# Reshaping a helical minibinder against an Aha1-like domain

The starting design is a 78-residue minibinder with three helices. It sits on the Activator of Hsp90 ATPase homologue 1/2-like C-terminal domain-containing protein from Comamonadaceae, with its first helix lying between the target's strands and a helical stretch.

Target sequence: MPDPVLVRVTHRYNVSVERVFDAWLTPAQAARFLFATRTGNVLQCQIKPEVGGGFTVTDRRPIGDGEESFFDAEHRGTYVEIDRPSRLVFDFGVEPFLSPPTRVTLDFVPMGISICELVLTHQLGEGAEARAYAERTRQGWTRMLEQLEKILSTRSWGFKTVA

Starting binder: SNKYLVIALLMEFQDDPNSKKLYALFGELAELVRRRQRAEARGPRADAKAEIARLDKKIDKVIAKIKAEADELERRRQ

Structure prediction before any mutation:
């Protein structure tokens, strides 16, 4: 009996669970980590934070050496569950390849007043393709969650200026 | 299994400075898929079905090129 391929990534943050949760639903913050690439430029980050709503993050990526040679990677999600600050579930796709979508589940676990853990689970479906690319998918989520940590830590570096 | 799953997964997380050729192939594929969607929207016409069949052959070739390029990038990345 074949089981679905699951990717699971866990990341600890030294901020409140509410701050980590809200970054996924705040366009100004999400645009800095959510499907953004180092060589790309996020042109659009729109979020309707309600079940049945969704997000669109468009990252413009260069395809040649010219200034006018780009591919616009349009990432879309549809929210299935929003339970602030504990859980966020969305169906993920990329234009024009949205069907069938894959499901991403985010569980936000408080570990103390200003410490929490994010557990991300991405259901890739069944089959050889899902298995073949699971590790690359895990690595991608890992980098994205590390970028989120940098974003949240950058907002706190002002402590040095108070001294 | 969904032949576009690989594309979504690669597009989602391909953050390699040598990825321009891969992104160009993604652009080529996206255009073919949009043409296929427009042909589908014309309904069950013989010319639309013929065009979809031609596009599917091209789509499969571009997907093969994407997989080959992605594997080459992975090999180089170590």
């Amino acid at each position: 009996m074949p089981d679905p391929v699951l990717v699971r990534v866990t990341h600890r943050y030294n901020v409140s669970v509410e701050r980590v949760f809200d970054a996924w639903l705040t366009p100004a913050q999400a645009a800095r980590f959510l499907f953004a690439t180092r060589t790309g430029n996020v042109l659009q980050c729109q979020i309707k934070p309600e079940v049945g709503g969704g997000f669109t993050v468009t990252d413009r990526r260069p395809i040649g050496d010219g200034e006018e040679s780009f591919f616009d990677a349009e990432h879309r999600g549809t929210y299935v569950e929003i339970d602030r600050p504990s859980r966020l579930v969305f169906d993920f796709g990329v234009e024009p390849f949205l069907s069938p979508p894959t499901r991403v589940t985010l569980d936000f676990v408080p570990m103390g007043i200003s410490i929490c853990e994010l557990v991300l689970t991405h259901q890739l479906g069944e089959g050889a393709e899902a298995r073949a690319y699971a590790e690359r998918t895990r690595q991608g989520w890992t980098r994205m969650l590390e970028q989120l940590e940098k974003i949240l830590s950058t907002r706190s570096w002002g402590f040095k200026t108070v001294a | 299994s969904n032949k576009y799953l690989v594309i979504a997964l690669l597009m989602e997380f391909q953050d390699d400075p040598n990825s321009k050729k891969l992104y160009a192939l993604f652009g080529e594929l996206a255009e073919l898929v949009r043409r296929r969607q427009r042909a589908e929207a014309r309904g069950p016409r013989a010319d639309a079905k013929a065009e979809i069949a031609r596009l599917d052959k091209k789509i499969d070739k571009v997907i093969a090129k994407i997989k080959a390029e992605a594997d080459e990038l992975e090999r180089r990345r170590q």

On helix 1, binder M11 meets target F71, A73, V94 and F97, while binder E12 lies against target F35 and F92, and binder F13 against target T137, G140, W141 and M144. In the following loop, binder D15 holds target R38. Helix 2 runs past the target's R61 to D65 segment, F71, P96 and F97. Helix 3 adds salt bridges to target E129 and R136.

All structures and binding effects here are computed, not measured. Each step changes the best design so far, called the reference, and is compared with it. Changes are always in the binder.

## Step 1: Y23→L and A30→Q

Together, Y23→L and A30→Q give a predicted loss. Leucine keeps the tyrosine's contacts with target R61 and I63 and adds F71. Glutamine leaves target P96 for F71 and a hydrogen bond to the D72 backbone. Binder M11, D15 and K20 each give up some packing, so the new contacts may come at their neighbours' expense. The starting design remains the reference.

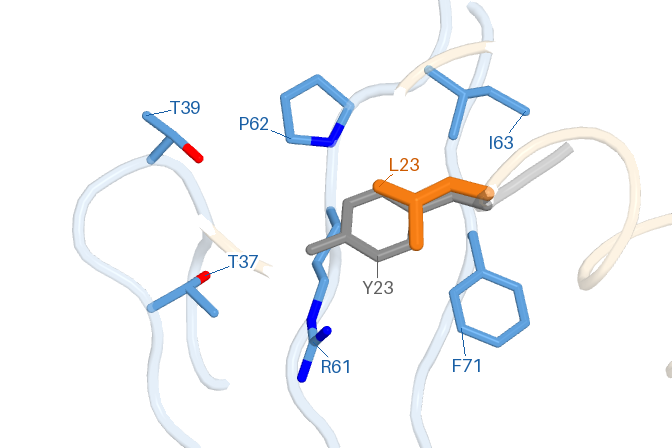
Y23→L near target R61, I63 and F71, with the old side chain gray, the new one orange and target residues blue. In every panel, a dashed line is a polar contact in that particular model; the description keeps to bonds found in a majority of the models.

## Step 2: E12→N and K20→H

With E12→N and K20→H, predicted binding is about the same, and neither is kept. Asparagine stays against target F92 and trades the F35 contact for a hydrogen bond to H75. Histidine covers target P62, I63 and G64 as lysine does, without the salt bridge to D65. Either that bridge matters little or the two changes offset each other.

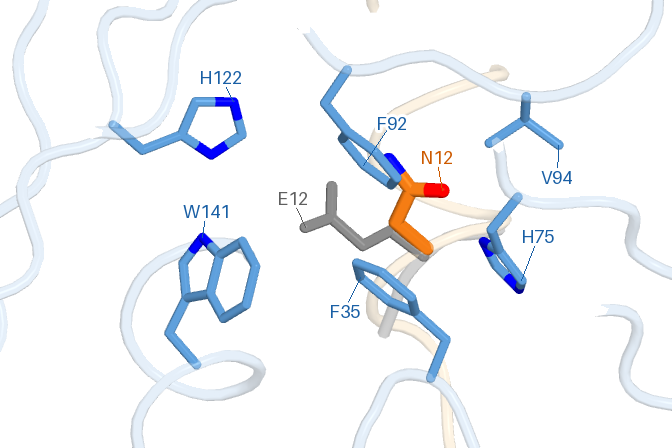
E12→N among target F35, H75 and F92.

## Step 3: L29→E and K67→L

The variant carrying L29→E and K67→L scores below the reference and is dropped. Glutamate still touches target F97, putting a charge against a nonpolar ring. At binder position 67, packing with target Y133 replaces the salt bridge to E129. The binder shifts, and helix 1 loses contacts with target L124, Y133 and R61. Either change could be responsible.

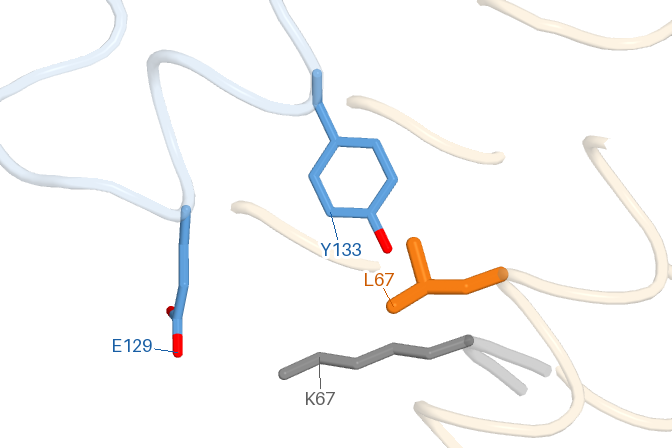
K67→L beside target E129 and Y133.

## Step 4: M11→K and F13→R

M11→K with F13→R brings a large predicted loss, and the reference stands. The binder can no longer be placed reliably, so there are no new contacts to interpret. Both original side chains rest on largely nonpolar surfaces, around target F71 and W141 respectively, where burying positive charges would probably be costly.

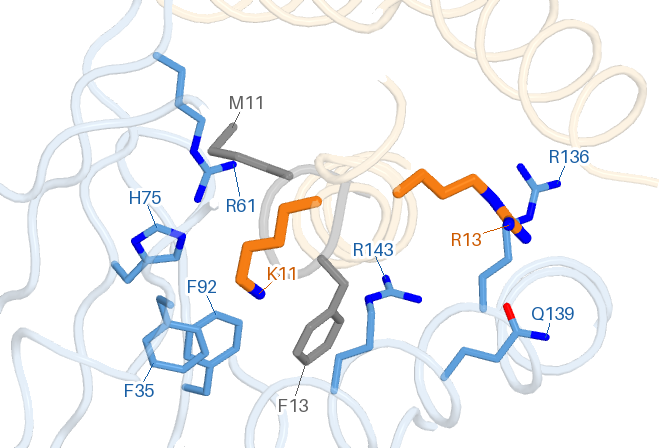
M11→K and F13→R, laid onto the earlier design's pose, near target R61, F92, R136 and R143.

## Step 5: L9→I and L29→R

After L9→I and L29→R, the design is predicted to bind far more weakly and is discarded. It adopts a different pose. Binder position 9 leaves target L124 and only grazes H75, while position 29 exchanges target F97 for a salt bridge with E95. Isoleucine's branching near the backbone may fit poorly, or arginine may favor the other arrangement.

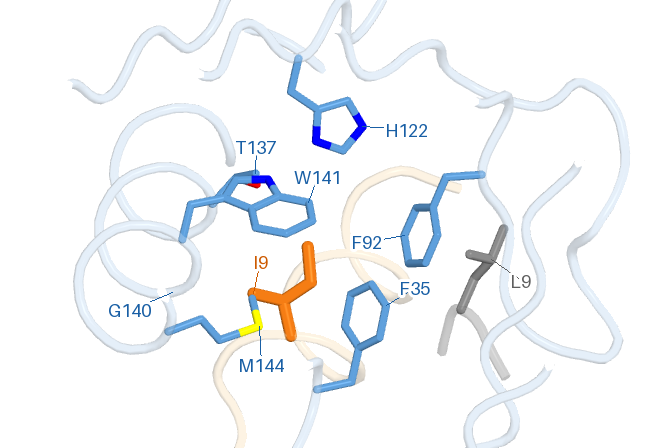
L9→I, with the old binder laid onto the new pose, near target F35, F92 and W141.

## Step 6: D15→T and R34→H

Introducing D15→T and R34→H is predicted to weaken binding, so neither goes forward. The aspartate engages target R38 through packing, hydrogen bonds and a salt bridge, whereas threonine retains only the contact with T37. Histidine touches target P96 just as arginine does. Losing target R38 is the likelier cause, and added packing at S99 and F97 does not make up the difference.

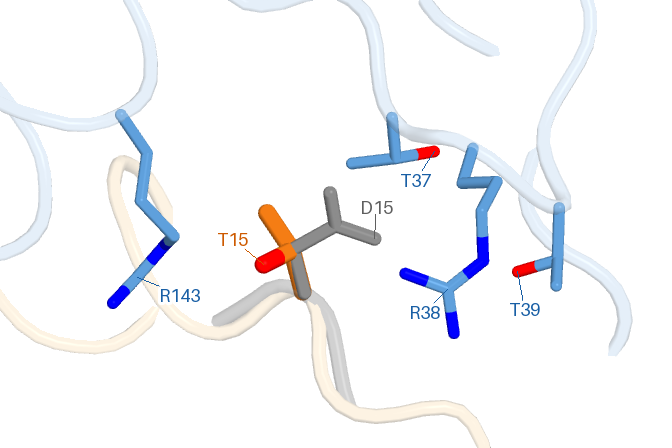
D15→T beside target T37, R38 and T39.

## Step 7: K20→R and L29→A

Together, K20→R and L29→A give a predicted gain, and this design becomes the reference. Arginine stays on target P62 and I63 and hydrogen bonds to the G64 backbone, though the D65 bridge is absent here. Alanine still reaches target F97, suggesting that a small nonpolar group is enough. Elsewhere, binder E12 gains polar contacts with target R61 and H75, and helix 1 both gains and loses packing. The benefit cannot be assigned to either change alone.

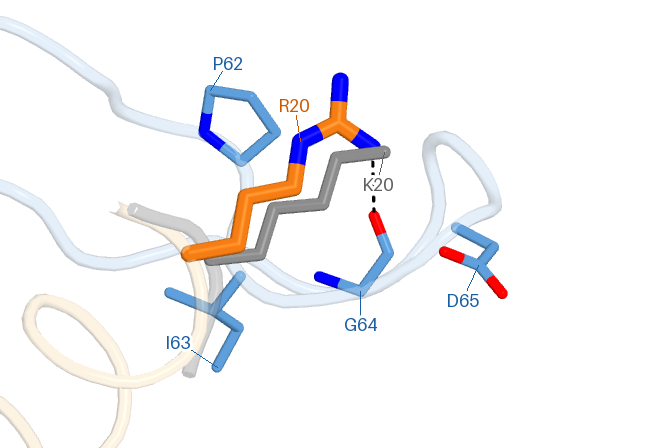
K20→R along target P62, I63, G64 and D65.

## Step 8: M11→I, E12→M and G27→S

With M11→I, E12→M and G27→S, predicted binding is stronger, and all three are carried forward. Isoleucine keeps the backbone hydrogen bond to target R61 and the packing with F71 and V94, swapping A73 for F97. Serine rests on target F71, which glycine only brushes.

At binder position 12, methionine gives up glutamate's bonds to target R61 and H75 and settles among F35, F92, H122 and W141. This aromatic pocket plausibly prefers a flexible nonpolar chain to a carboxylate, although the other changes may contribute.

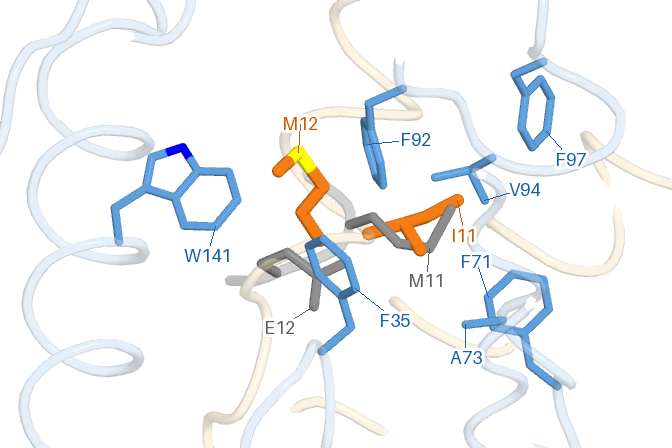
E12→M and M11→I among target F35, F71, F92, F97 and W141.

## Step 9: S1→Y, L10→Y and Y23→W

The combination of S1→Y, L10→Y and Y23→W scores far below the reference and is dropped. Binder position 1, only marginally engaged before, finds no lasting partner. Binder Y10 keeps target Y133 and adds R136, while tryptophan keeps target R61 and trades I63 for F71. Binder M12 loses target W141, so the added bulk may disturb how helix 1 seats.

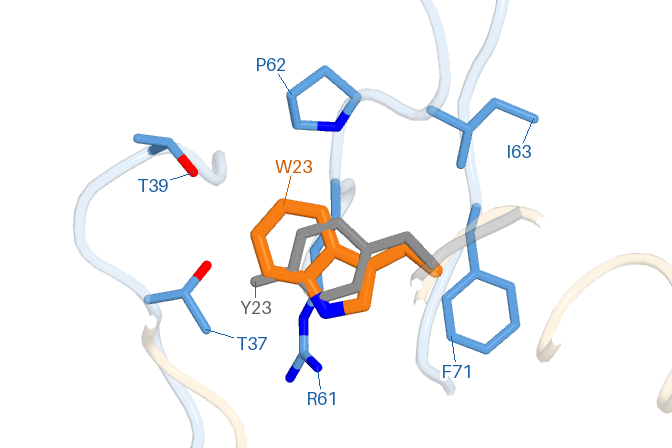
Y23→W near target R61, I63 and F71.

## Step 10: F13→Q and Y23→D

After F13→Q and Y23→D, the design is predicted to bind more tightly and takes over as the reference. Aspartate trades the tyrosine's contact with target I63 for F71 and forms a salt bridge with R61, a natural partner for an acid.

Glutamine leaves the phenylalanine's patch to lie against target R136, with a backbone hydrogen bond to R143. Binder M12 now reaches target T137 and M144 while losing H122. It seems to inherit part of the vacated surface, which may explain why the ring can be spared.

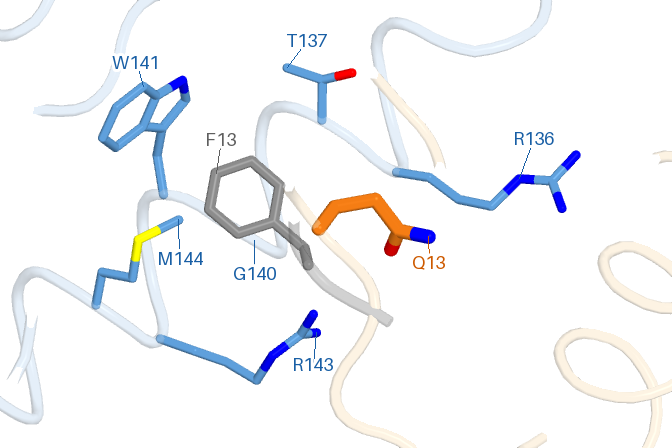
F13→Q beside target R136, T137, W141, R143 and M144.

## Step 11: Y4→F and L5→R

Y4→F and L5→R leave predicted binding essentially unchanged, and the reference stays. Either ring at binder position 4 lies on target F97, so the hydroxyl appears dispensable. Arginine moves from the leucine's site at target A130 to P100 and T102, and hydrogen bonds to the L124 backbone. Binder S1 gains a backbone hydrogen bond while N2 loses its contacts, apparently an even exchange.

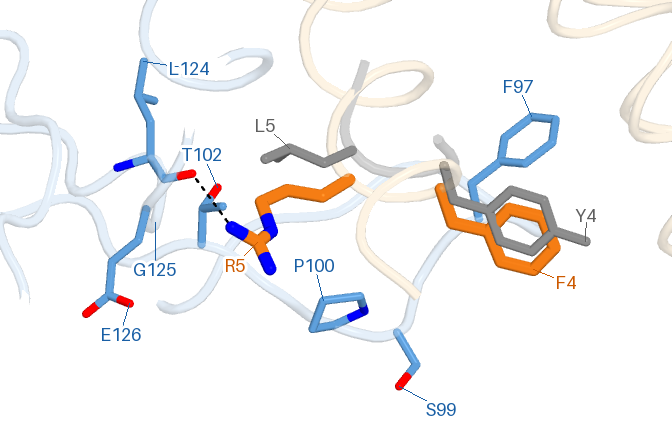
L5→R and Y4→F near target F97, P100, T102 and L124.

## Step 12: M12→L and Q13→Y

The variant with M12→L and Q13→Y scores about level with the reference and is not adopted. Leucine occupies much the same pocket as methionine, touching target G140 in place of T137. Tyrosine preserves the glutamine's contacts and adds target Q139. The pocket seems to accept either nonpolar side chain.

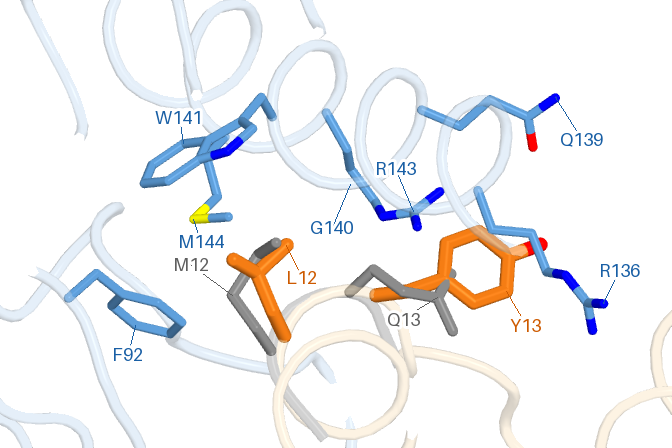
M12→L and Q13→Y among target F92, R136, Q139 and W141.

## Step 13: D16→A and F26→E

Introducing D16→A and F26→E is predicted to weaken binding greatly, and both are discarded. The binder shifts: position 26 abandons target F71 for a salt bridge with R136, and position 16, formerly just grazing target R38, also meets R136. Binder M12 loses target M144. A reasonable reading is that aromatic packing on target F71 helps hold the pose, though the loop change may also matter.

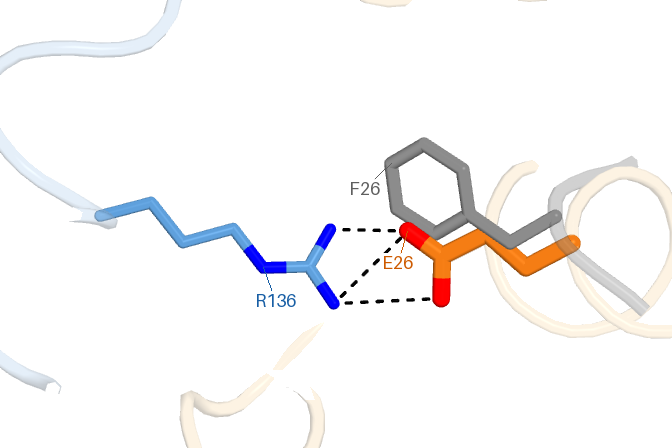
F26→E and target R136, with the old binder laid onto the new pose.

## Step 14: M12→N, S27→I and A70→D

With M12→N, S27→I and A70→D, predicted binding is far weaker, so the reference holds. Asparagine keeps target F35 and F92 but loses T137, W141 and M144. Isoleucine stays on target F71, and aspartate replaces a backbone hydrogen bond to target R136 with a salt bridge. The underfilled pocket is the main suspect. That fits step 2, where asparagine replaces another polar residue and has less to lose.

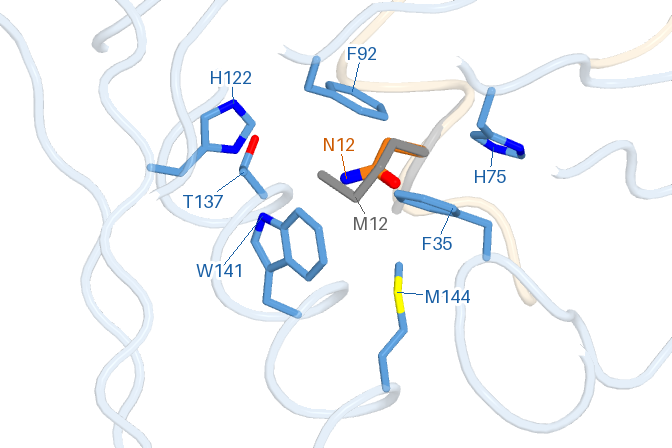
M12→N among target F35, F92, T137, W141 and M144.

## Step 15: V6→I and I7→V

V6→I with I7→V makes no clear difference to predicted binding, and neither is kept. Binder position 6 still meets target E129 and Y133, and position 7 still meets target F97. These sites appear to tolerate small differences in size among branched nonpolar residues.

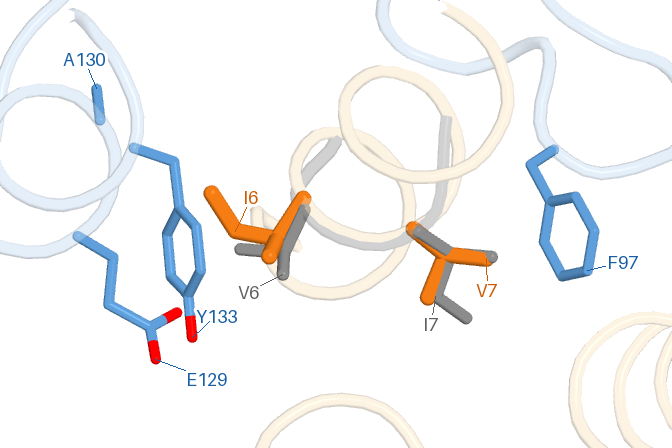
V6→I and I7→V near target F97, E129 and Y133.

## Step 16: N2→H, K67→I and D71→R

The design carrying N2→H, K67→I and D71→R scores about the same as the reference, which is retained. Histidine loses the asparagine's hydrogen bond to the target E126 backbone. Helix 3 loses its salt bridges to target E129 and R136, and all three new side chains make only glancing contact. These polar interactions probably add little, perhaps because water competes for them.

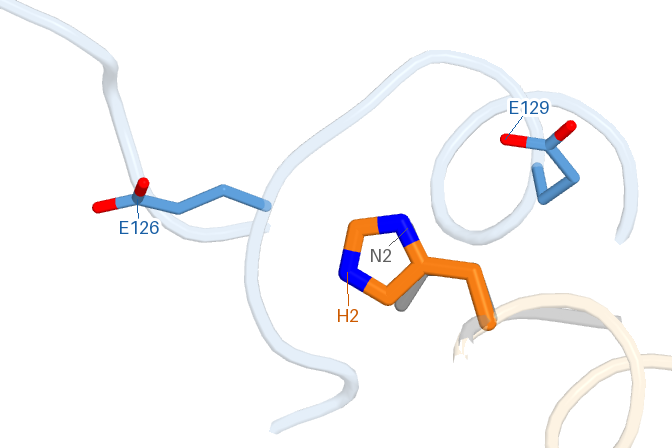
N2→H beside target E126 and E129.

## Step 17: Q13→F, Q14→R and D23→Y

Together, Q13→F, Q14→R and D23→Y give a predicted loss and are dropped. Phenylalanine reclaims its old patch, and binder M12 withdraws from target T137 and M144. Tyrosine touches target R61 but cannot form the salt bridge. Binder position 14 hardly engages the target either way, so the result mostly reads as step 10 in reverse.

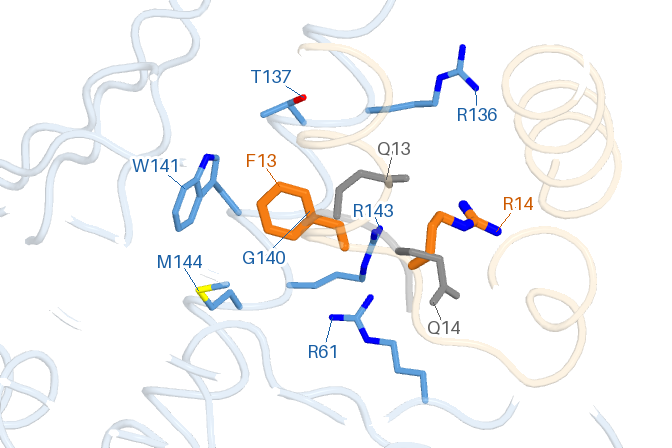
Q13→F and Q14→R near target R61, T137, W141 and M144.

## Step 18: I11→M, Q14→R and S27→G

After I11→M, Q14→R and S27→G, the design is predicted to bind more weakly, and the reference stands. Methionine keeps the isoleucine's contacts and adds target A73, while arginine remains peripheral. Glycine nearly loses target F71, binder D23 lets go of that ring, and binder M12 loses target M144. This hints that binder I11 or S27 helps, but Q14→R appears here and in step 17 and may carry its own cost.

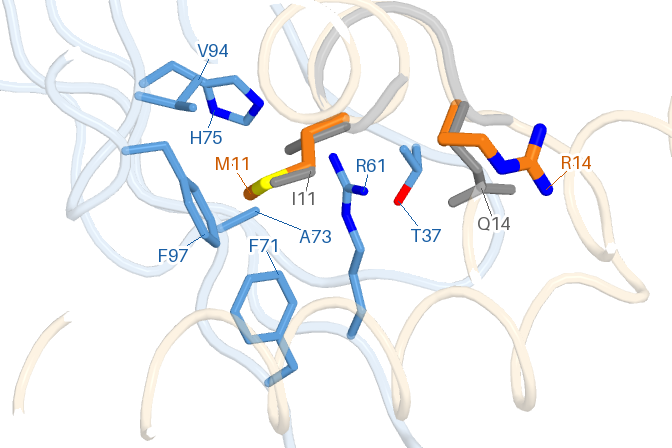
I11→M and Q14→R near target R61, F71, A73 and F97.

## The final design

The best design overall is the one from step 10, and its predicted binding is far stronger than that of the start.

Final binder: SNKYLVIALLIMQQDDPNSRKLDALFSEAAELVRRRQRAEARGPRADAKAEIARLDKKIDKVIAKIKAEADELERRRQ

It carries K20→R and L29→A from step 7, M11→I, E12→M and G27→S from step 8, and F13→Q and Y23→D from step 10. Its interface is modelled with confidence, and in that model binder R20 forms a salt bridge with target D65.

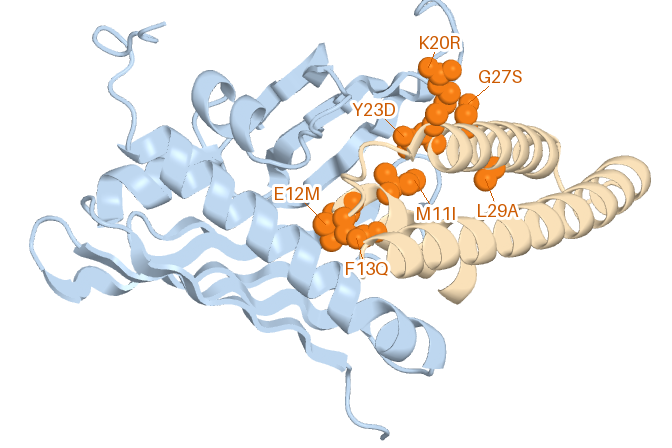
The final complex, with the target pale blue, the binder pale orange and side chains that differ from the start as orange spheres.

## What this target wants from a binder

The predictions favor a nonpolar face on helix 1. At its centre, binder position 12 suits methionine or leucine in the pocket lined by target F35, F92, W141 and M144, and position 11 suits isoleucine against target F71, V94 and F97. Binder position 13 can be glutamine, which seems to leave room for its neighbour, or tyrosine alongside L12.

Beyond that helix, they favor aspartates at binder positions 15 and 23, facing target R38 and R61. The preferred helix 2 also has R20 on the target loop around G64, binder F26 and S27 on target F71, and a small nonpolar residue at 29 on target F97. Binder positions 2, 4 to 7, 67 and 71 look more forgiving.

Since changes always come in groups, these assignments are inferences. With that caution, the predictions argue against positive charges at binder positions 11 and 13, a polar residue at 12, charges at 26 or 29, and extra aromatic bulk at 10 and 23. They also disfavor salt bridges gained by giving up nonpolar packing on target F71 or F97.